# A Helical Minibinder on YciE, Substitution by Substitution

The starting design was a 92-residue helical minibinder that laid its first two helices across the target, YciE, a ferritin-like metal-binding protein from Granulicella. Every structure and every binding effect described here was computed; none was measured.

Target sequence: MNPDLTTYLHDHLAGANAAIEVIGLLQKHSGEPVLVSFLTSLLIEVQEDKLTLEKLLSSLSLGPSTLKDSAAWVGSQVVSLKVRGGKNAFGAFEGLEFLSLGIQGKLHLWKALERSVACGGVQDKPDFRLLIERAEVQHRNVEDLRLALATIAL

Starting binder sequence: SSSEAIRMKHERKPVKALAKFLIDYLGGSSGSSSSSSSSGGPLTEIELIVLDKAINKLEVLIDYEENKGDDPEALAEFLILRDKLRAIRAAN

The binder's first helix ran over a greasy patch of the target. Its Phe21, Leu22 and Tyr25 lay against the target's Pro33 and Val34, Leu18 rested on Ser37, and Pro14 sat on Ile44. Nearer the start of that helix, the binder's Glu11 formed a salt bridge with the target's Arg134, while Arg7 lay by Leu130 and the same Arg134.

The second helix set Ile46 and Ile49 against the target's Leu145, and Val50 against Val34 and Phe38. Around them, the binder's Lys53 paired with Asp144 and Lys57 with the target's Glu45. This design was the first lead.

## E4P, L26Q, I46E

This variant changed three binder residues. Glu4 and Leu26 had only brushed the target, at Leu130 and Val34 respectively. Ile46, on the second helix, had been set against the target's Leu145 and Leu149.

The trio was predicted to be strongly harmful, and the starting design remained the current lead. The model found no reliable binding arrangement, so no new contacts could be read. A likely contributor was the charge that I46E placed beside two leucines, though the three substitutions were not separated.

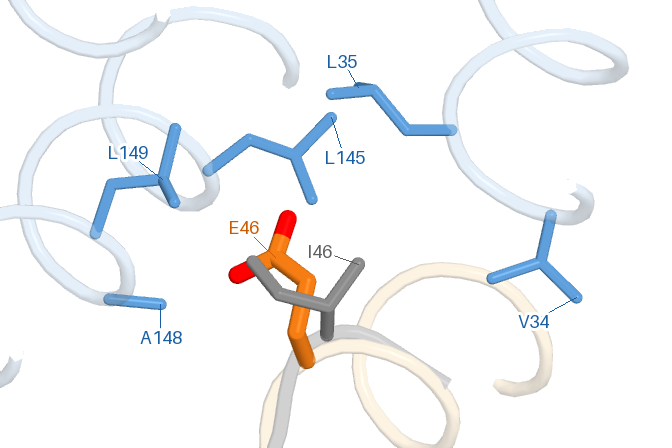
Close-up of I46E laid onto the earlier pose, with the old side chain gray, the new one orange, and the target's Val34, Leu35, Leu145, Ala148 and Leu149 blue. The close-ups each come from a single predicted structure, whose polar contacts are dashed; only those that persist from model to model count as bonds in the text.

## L18I, Y25K, E47F

Here Leu18, which lay on the target's Ser37, became isoleucine. Tyr25, against Pro33 and Val34, became lysine, and Glu47, whose side chain also rested on Val34, became phenylalanine.

By the model, this variant was much less likely to bind, and the current lead was unchanged. Again no dependable pose emerged. Y25K would have put a charge where an aromatic ring had covered proline and valine, which may have contributed, but the result belongs to all three substitutions together.

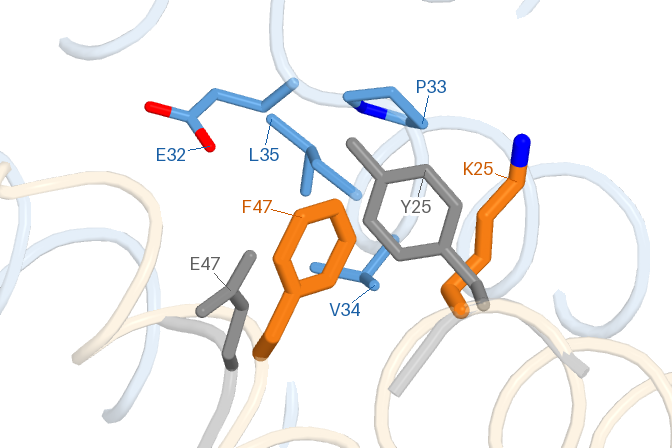
Close-up of Y25K and E47F laid onto the earlier pose, near the target's Glu32, Pro33, Val34 and Leu35.

## R7W

A single substitution replaced Arg7 on the first helix. The arginine side chain had hydrogen-bonded to the backbone of the target's Leu130 and lain against Leu130 and Arg134, the latter carrying the same positive charge.

Predicted affinity rose, and R7W became the current lead. Trp7 now covered the target's Thr52, Leu130, Leu131 and Arg134. The likely reason is that the swap removed a repulsion between like charges and gave the leucines a large nonpolar partner.

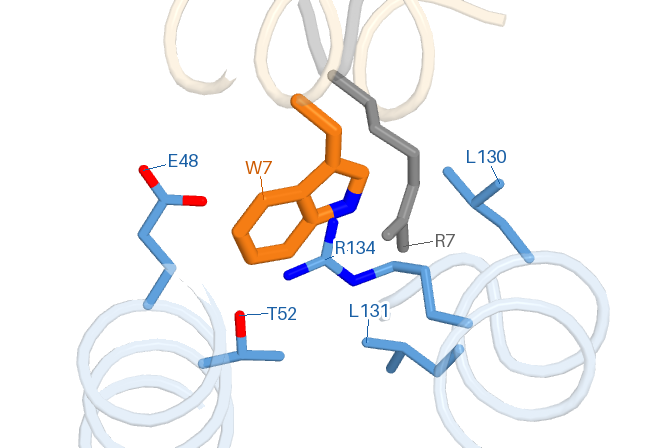
Close-up of R7W beside the target's Glu48, Thr52, Leu130, Leu131 and Arg134.

## S3D, E11L, V50I

Ser3 had just touched the target's Asp127. Glu11 formed a salt bridge with Arg134, although it also sat close to two target residues of its own charge, Glu45 and Glu48. Val50 filled a spot beside Val34 and Phe38.

The combination was computed to be highly unfavorable, and the R7W design stayed the current lead. The model did not settle on a trustworthy pose. S3D would have brought a negative charge toward Asp127, and E11L gave up the charge that paired with Arg134; either may have hurt, but neither was tested alone.

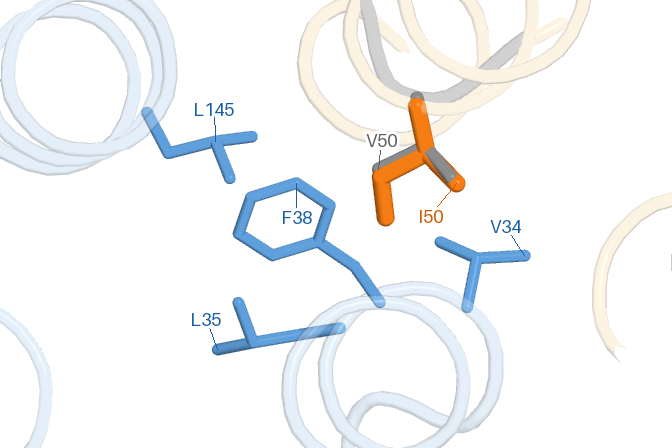
Close-up of V50I laid onto the earlier pose, near the target's Val34, Leu35, Phe38 and Leu145.

## E45I

The binder's Glu45, at the start of the second helix's contact surface, rested against the target's Ala148. This variant made it isoleucine and changed nothing else.

The substitution was predicted to be harmful, and the current lead held. Ile45 still lay on Ala148, so the contacts do not explain the drop.

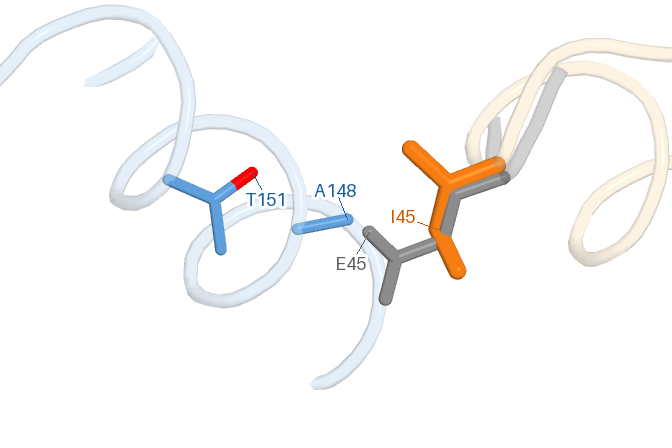
Close-up of E45I beside the target's Ala148 and Thr151.

## S3K, W7F, H10K

Three positions on the first helix changed together. Ser3 barely reached the target's Asp127, Trp7 covered Thr52, Leu130, Leu131 and Arg134, and His10 lay against Glu48.

This variant was more likely to bind, by the model, and became the current lead. The Lys3 side chain hydrogen-bonded to the backbone of the target's Lys125. Phe7 kept Leu130 and Arg134 but let go of Thr52 and Leu131. Lys10 stayed on Glu48, with the like-charged Lys55 nearby. Placing a positive charge beside Glu48 plausibly helped, but the gain cannot be assigned to any one substitution.

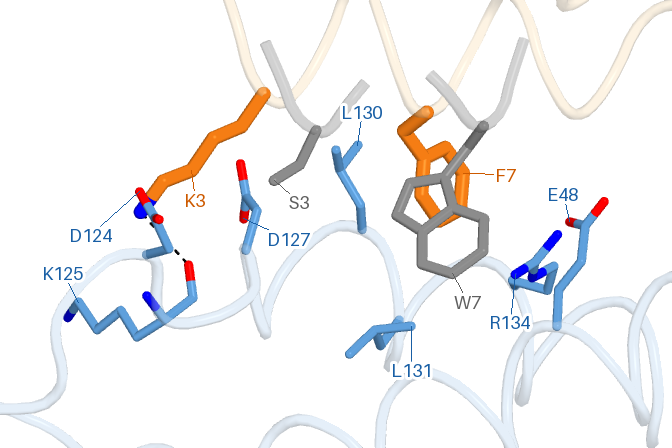
Close-up of W7F and S3K near the target's Glu48, Asp124, Lys125, Asp127, Leu130, Leu131 and Arg134.

## F21I, Y25F, K57S

Phe21 spanned the target's Pro33, Val34 and Ser37, and Tyr25 covered the same proline and valine. On the second helix, Lys57 formed a salt bridge with the target's Glu45.

Predicted affinity fell sharply, so the current lead stayed in place. Ile21 touched only Ser37, Phe25 kept only Pro33, and Ser57 made no lasting contact with the target. The likely cause is a thinner cover over Pro33 and Val34 together with a lost charge pair, in shares that remain unknown.

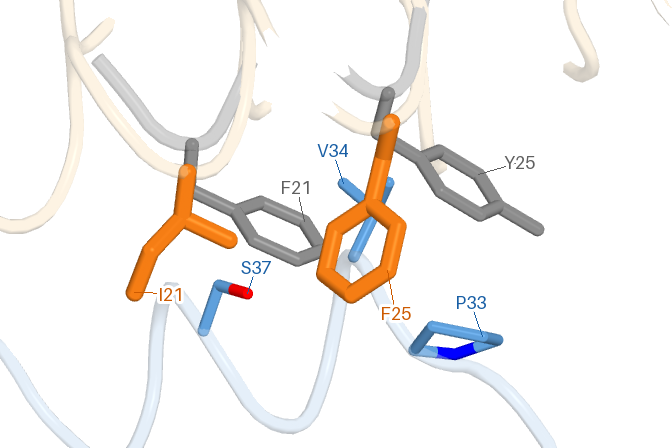
Close-up of F21I and Y25F beside the target's Pro33, Val34 and Ser37.

## F7K, K53F, Y64F

Phe7 lay against the target's Leu130 and Arg134. Lys53 hydrogen-bonded to Asn141 and formed a salt bridge with Asp144. Tyr64, at the far end of the second helix, had no steady contact with the target.

The set was computed to be unfavorable, and the current lead was kept. The binder shifted on the target. Lys7 paired with Glu136 but came near the like-charged Arg140, while Phe53 lay among Phe38, Asn141, Asp144 and Leu145. New contacts at both positions did not rescue the prediction, and the shift makes a single cause hard to name.

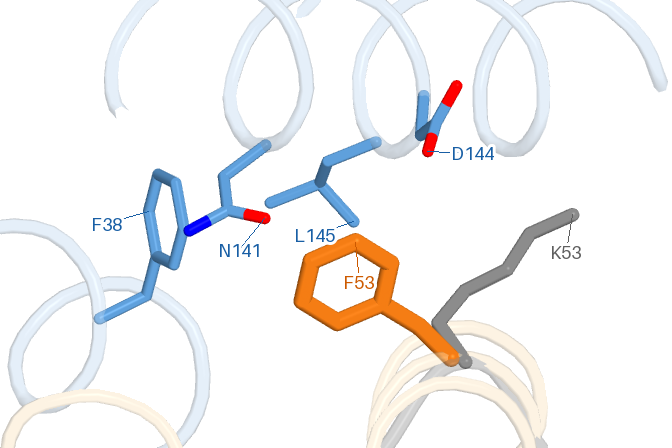
Close-up of K53F, with the old binder laid onto the new pose, near the target's Phe38, Asn141, Asp144 and Leu145.

## Y25V

Tyr25, still covering the target's Pro33 and Val34, was replaced on its own by valine.

By the model, the variant was far less likely to bind, and the current lead did not change. Val25 merely grazed Val34, and the binder's Val50 lost its contact with Leu145. Valine is nonpolar too, so the probable problem was size: it is too small to replace the ring.

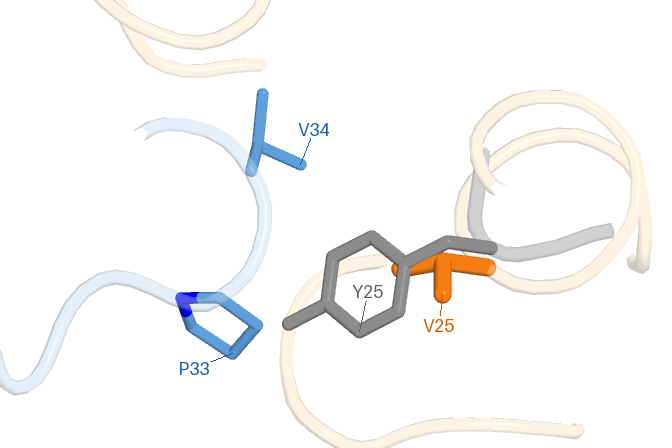
Close-up of Y25V beside the target's Pro33 and Val34.

## E11D, E45D, K57H

Two binder glutamates were shortened to aspartate: Glu11, paired with the target's Arg134, and Glu45, resting on Ala148. Lys57, in a salt bridge with the target's Glu45, became histidine.

The trio was predicted to be harmful, and the current lead stood. Asp11 kept its salt bridge with Arg134, but Asp45 hardly met Ala148 and His57 hardly met the target's Glu45. Shorter reach at one position and a weaker positive charge at the other are likely contributors, not separated here.

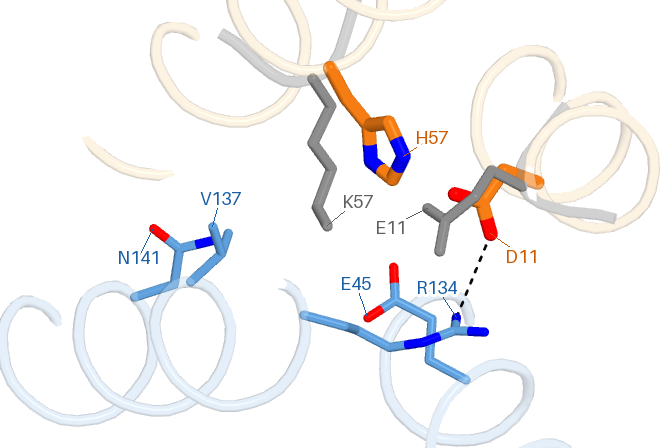
Close-up of E11D and K57H near the target's Glu45, Arg134, Val137 and Asn141.

## V15T, S33E, K53I

Val15 on the first helix and Ser33 in the following loop had no steady contact with the target. Lys53 hydrogen-bonded to Asn141 and formed a salt bridge with Asp144.

Predicted affinity rose, and this variant became the current lead. Thr15 and Glu33 still stood clear of the target. Ile53 gave up the salt bridge and lay against Phe38 and Asn141. A nonpolar side chain beside Phe38 may have repaid the lost charge pair, but the other two substitutions could have contributed.

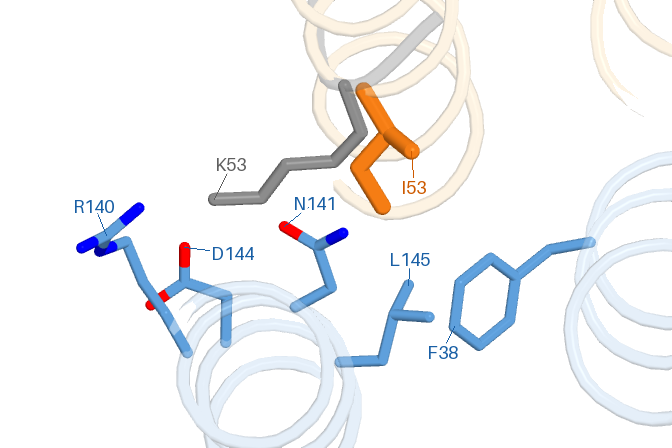
Close-up of K53I near the target's Phe38, Arg140, Asn141, Asp144 and Leu145.

## S30N, D70N, L79K

All three residues lay away from the target: Ser30 and Asp70 in loops, Leu79 on the third helix.

The changes were predicted to be harmless, with binding about level, and the current lead was retained. None of the new residues reached the target, which fits the flat result. Lys3 also came to rest on Asp127, without visible benefit.

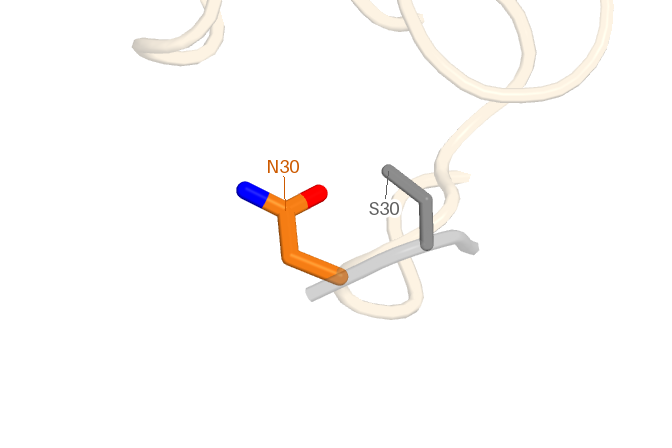
Close-up of S30N, with the old binder laid onto the new pose and no target residue near enough to be drawn.

## F7M

Phe7, against the target's Leu130 and Arg134, became methionine in a single substitution.

The model called it neutral, and the current lead kept its place. Met7 held the same two contacts, and Lys3 gained a salt bridge with Asp124. Methionine is also large and nonpolar, which probably explains why the exchange cost so little.

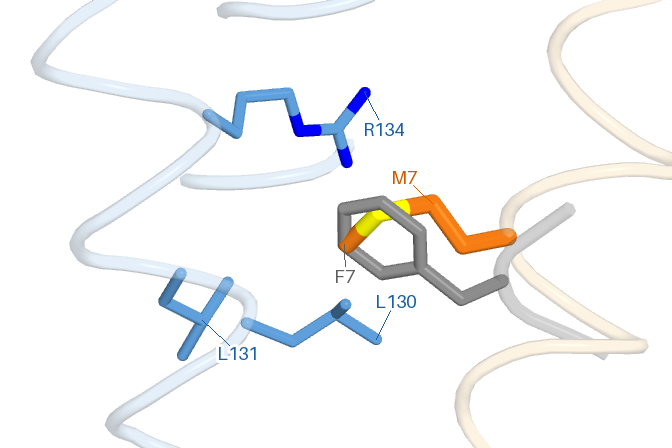
Close-up of F7M beside the target's Leu130, Leu131 and Arg134.

## K3Q

Lys3, whose side chain hydrogen-bonded to the backbone of the target's Lys125, became glutamine.

Predicted affinity was essentially unchanged, and the current lead remained. The Gln3 side chain hydrogen-bonded to the backbone of both Lys125 and Asp127 and lay on Pro126 and Asp127. Since glutamine is polar but uncharged, hydrogen bonding probably mattered more here than charge.

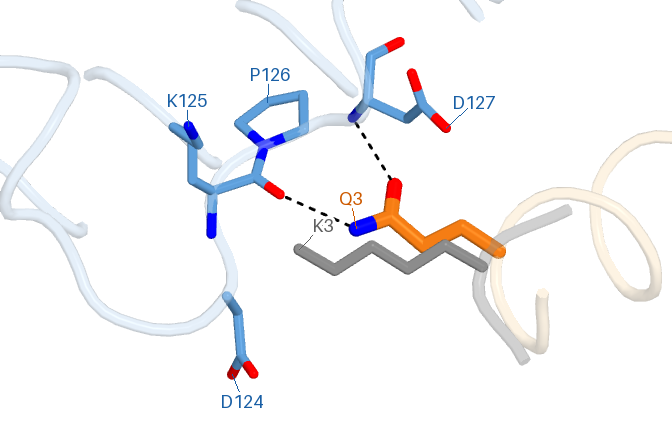
Close-up of K3Q beside the target's Asp124, Lys125, Pro126 and Asp127.

## P14G, E47N, K57R

Pro14 sat on the target's Ile44, Glu47 lay along Val34, and Lys57 paired with the target's Glu45. All three changed at once.

The combination was computed to be strongly unfavorable, and the current lead was unaffected. No credible pose remained to inspect. Glycine has no side chain to cover Ile44, a possible factor; K57R kept the positive charge, so charge loss there cannot be the explanation.

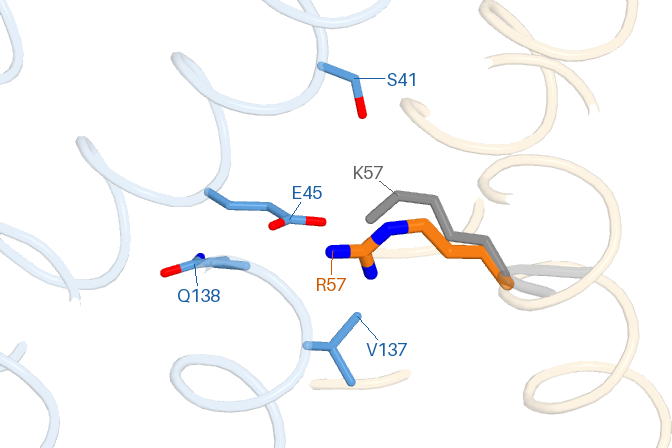
Close-up of K57R laid onto the earlier pose, near the target's Ser41, Glu45, Val137 and Gln138.

## L43A

Leu43, in the loop before the second helix, made no steady contact with the target. It alone was changed, to alanine.

This variant was much less likely to bind, by the model, and the current lead stayed. The binder shifted: Lys3 lost its hydrogen bond, Glu4 left Leu130, and Lys10 left Glu48. Direct contacts cannot account for this; the larger leucine may help hold the binder's own shape.

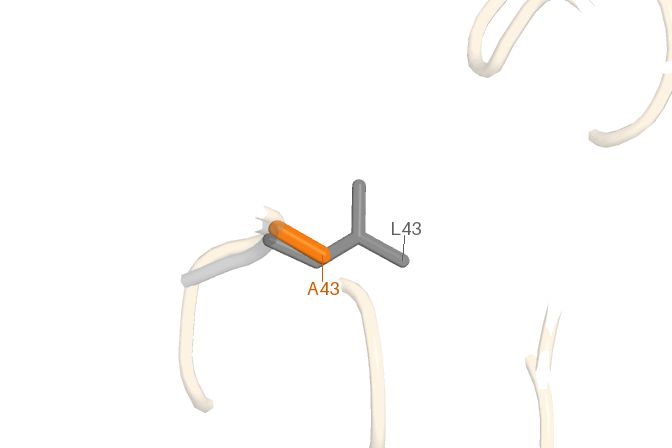
Close-up of L43A, with the old binder laid onto the new pose and no target residue near enough to be drawn.

## R12Q, S29E, S39T

Arg12 on the first helix and the loop residues Ser29 and Ser39 all lacked steady contact with the target.

The set was predicted to make no real difference, and the current lead carried on. The replacements stayed clear of the target as well, consistent with that result.

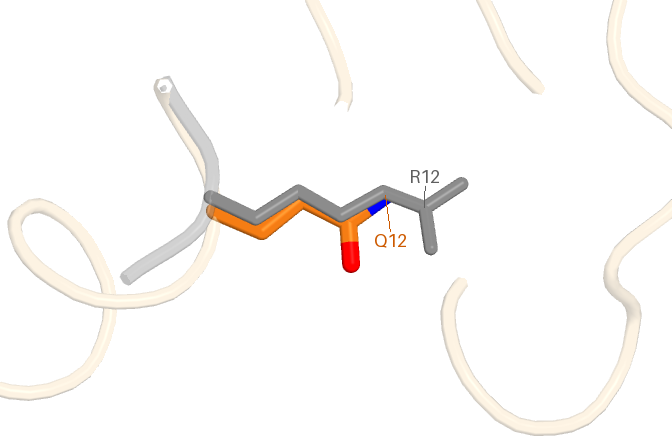
Close-up of R12Q, with no target residue near enough to be drawn.

## L18A, I46L, I49M

Leu18 lay on the target's Ser37, Ile46 on Leu149, and Ile49 on Asp144 and Leu145. Each received a different nonpolar side chain.

Together they were predicted to be severely harmful, and the current lead was kept. Ala18 barely met Ser37. Leu46 moved to Glu32, Val34 and Leu145, while Met49 kept Asp144 but exchanged Leu145 for Ala148. All three stayed nonpolar, so the likely trouble was size and fit, with no way to say which substitution mattered most.

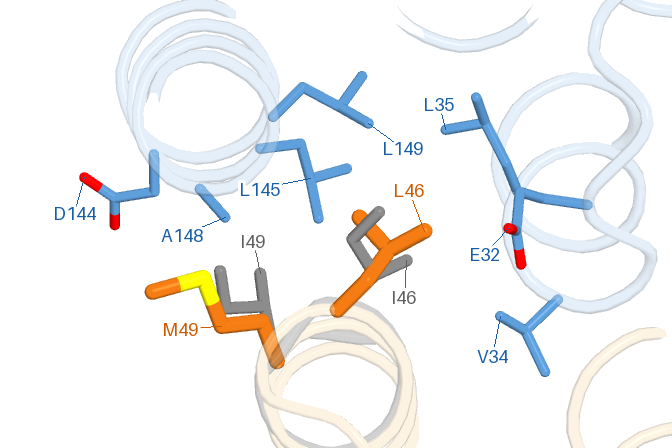
Close-up of I46L and I49M near the target's Glu32, Val34, Leu35, Asp144, Leu145, Ala148 and Leu149.

## The Best Design

The best design overall was the variant that introduced V15T, S33E and K53I on top of the earlier gains. Relative to the start it carried S3K, R7F, H10K, V15T, S33E and K53I, and it was predicted to bind far better.

Final binder sequence: SSKEAIFMKKERKPTKALAKFLIDYLGGSSGSESSSSSSGGPLTEIELIVLDIAINKLEVLIDYEENKGDDPEALAEFLILRDKLRAIRAAN

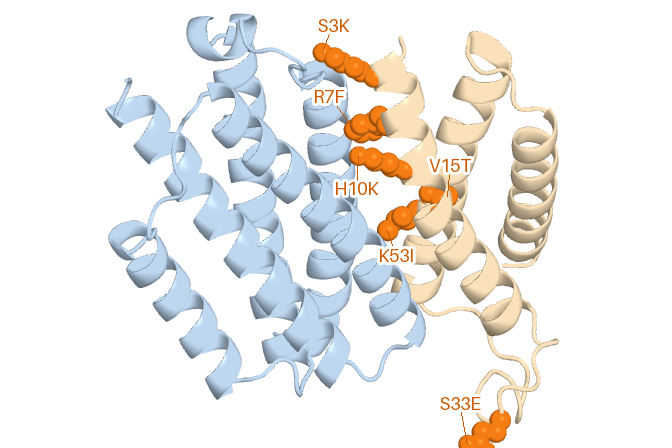
The whole final complex, with the target pale blue, the binder pale orange, and side chains that differ from the start shown as orange spheres.

## What This Target Wants From a Binder

The predictions favor a broad nonpolar face with charges placed at chosen points. The clearest single requirement is at binder position 25, where tyrosine covers the target's Pro33 and Val34 and valine alone was sharply worse. Phe21 and Leu22 share that patch, though Phe21 was only changed in company.

Position 7, over the target's Leu130 and Arg134, favors a large nonpolar side chain. Tryptophan beat arginine there, and methionine matched phenylalanine, so a ring is not essential. Position 3 favors a polar side chain that can hydrogen-bond to the target's backbone; lysine and glutamine scored alike.

On the second helix, Ile46, Ile49 and Val50 are best left alone, since every set that altered them did much worse, although none was tested singly. Position 53 accepted isoleucine in a better design, whereas phenylalanine appeared in a worse one, so being nonpolar is no guarantee.

Among the charges, Glu11 facing the target's Arg134 and Lys57 facing the target's Glu45 look worth keeping, but only grouped changes support this. Binder Glu45 has firmer support: isoleucine alone was worse, for reasons the contacts do not show.

What to avoid, then, is charge set against the leucines, small side chains in place of large ones over Pro33 and Val34, and the assumption that residues away from the target are free to change. Several were, but Leu43 was not.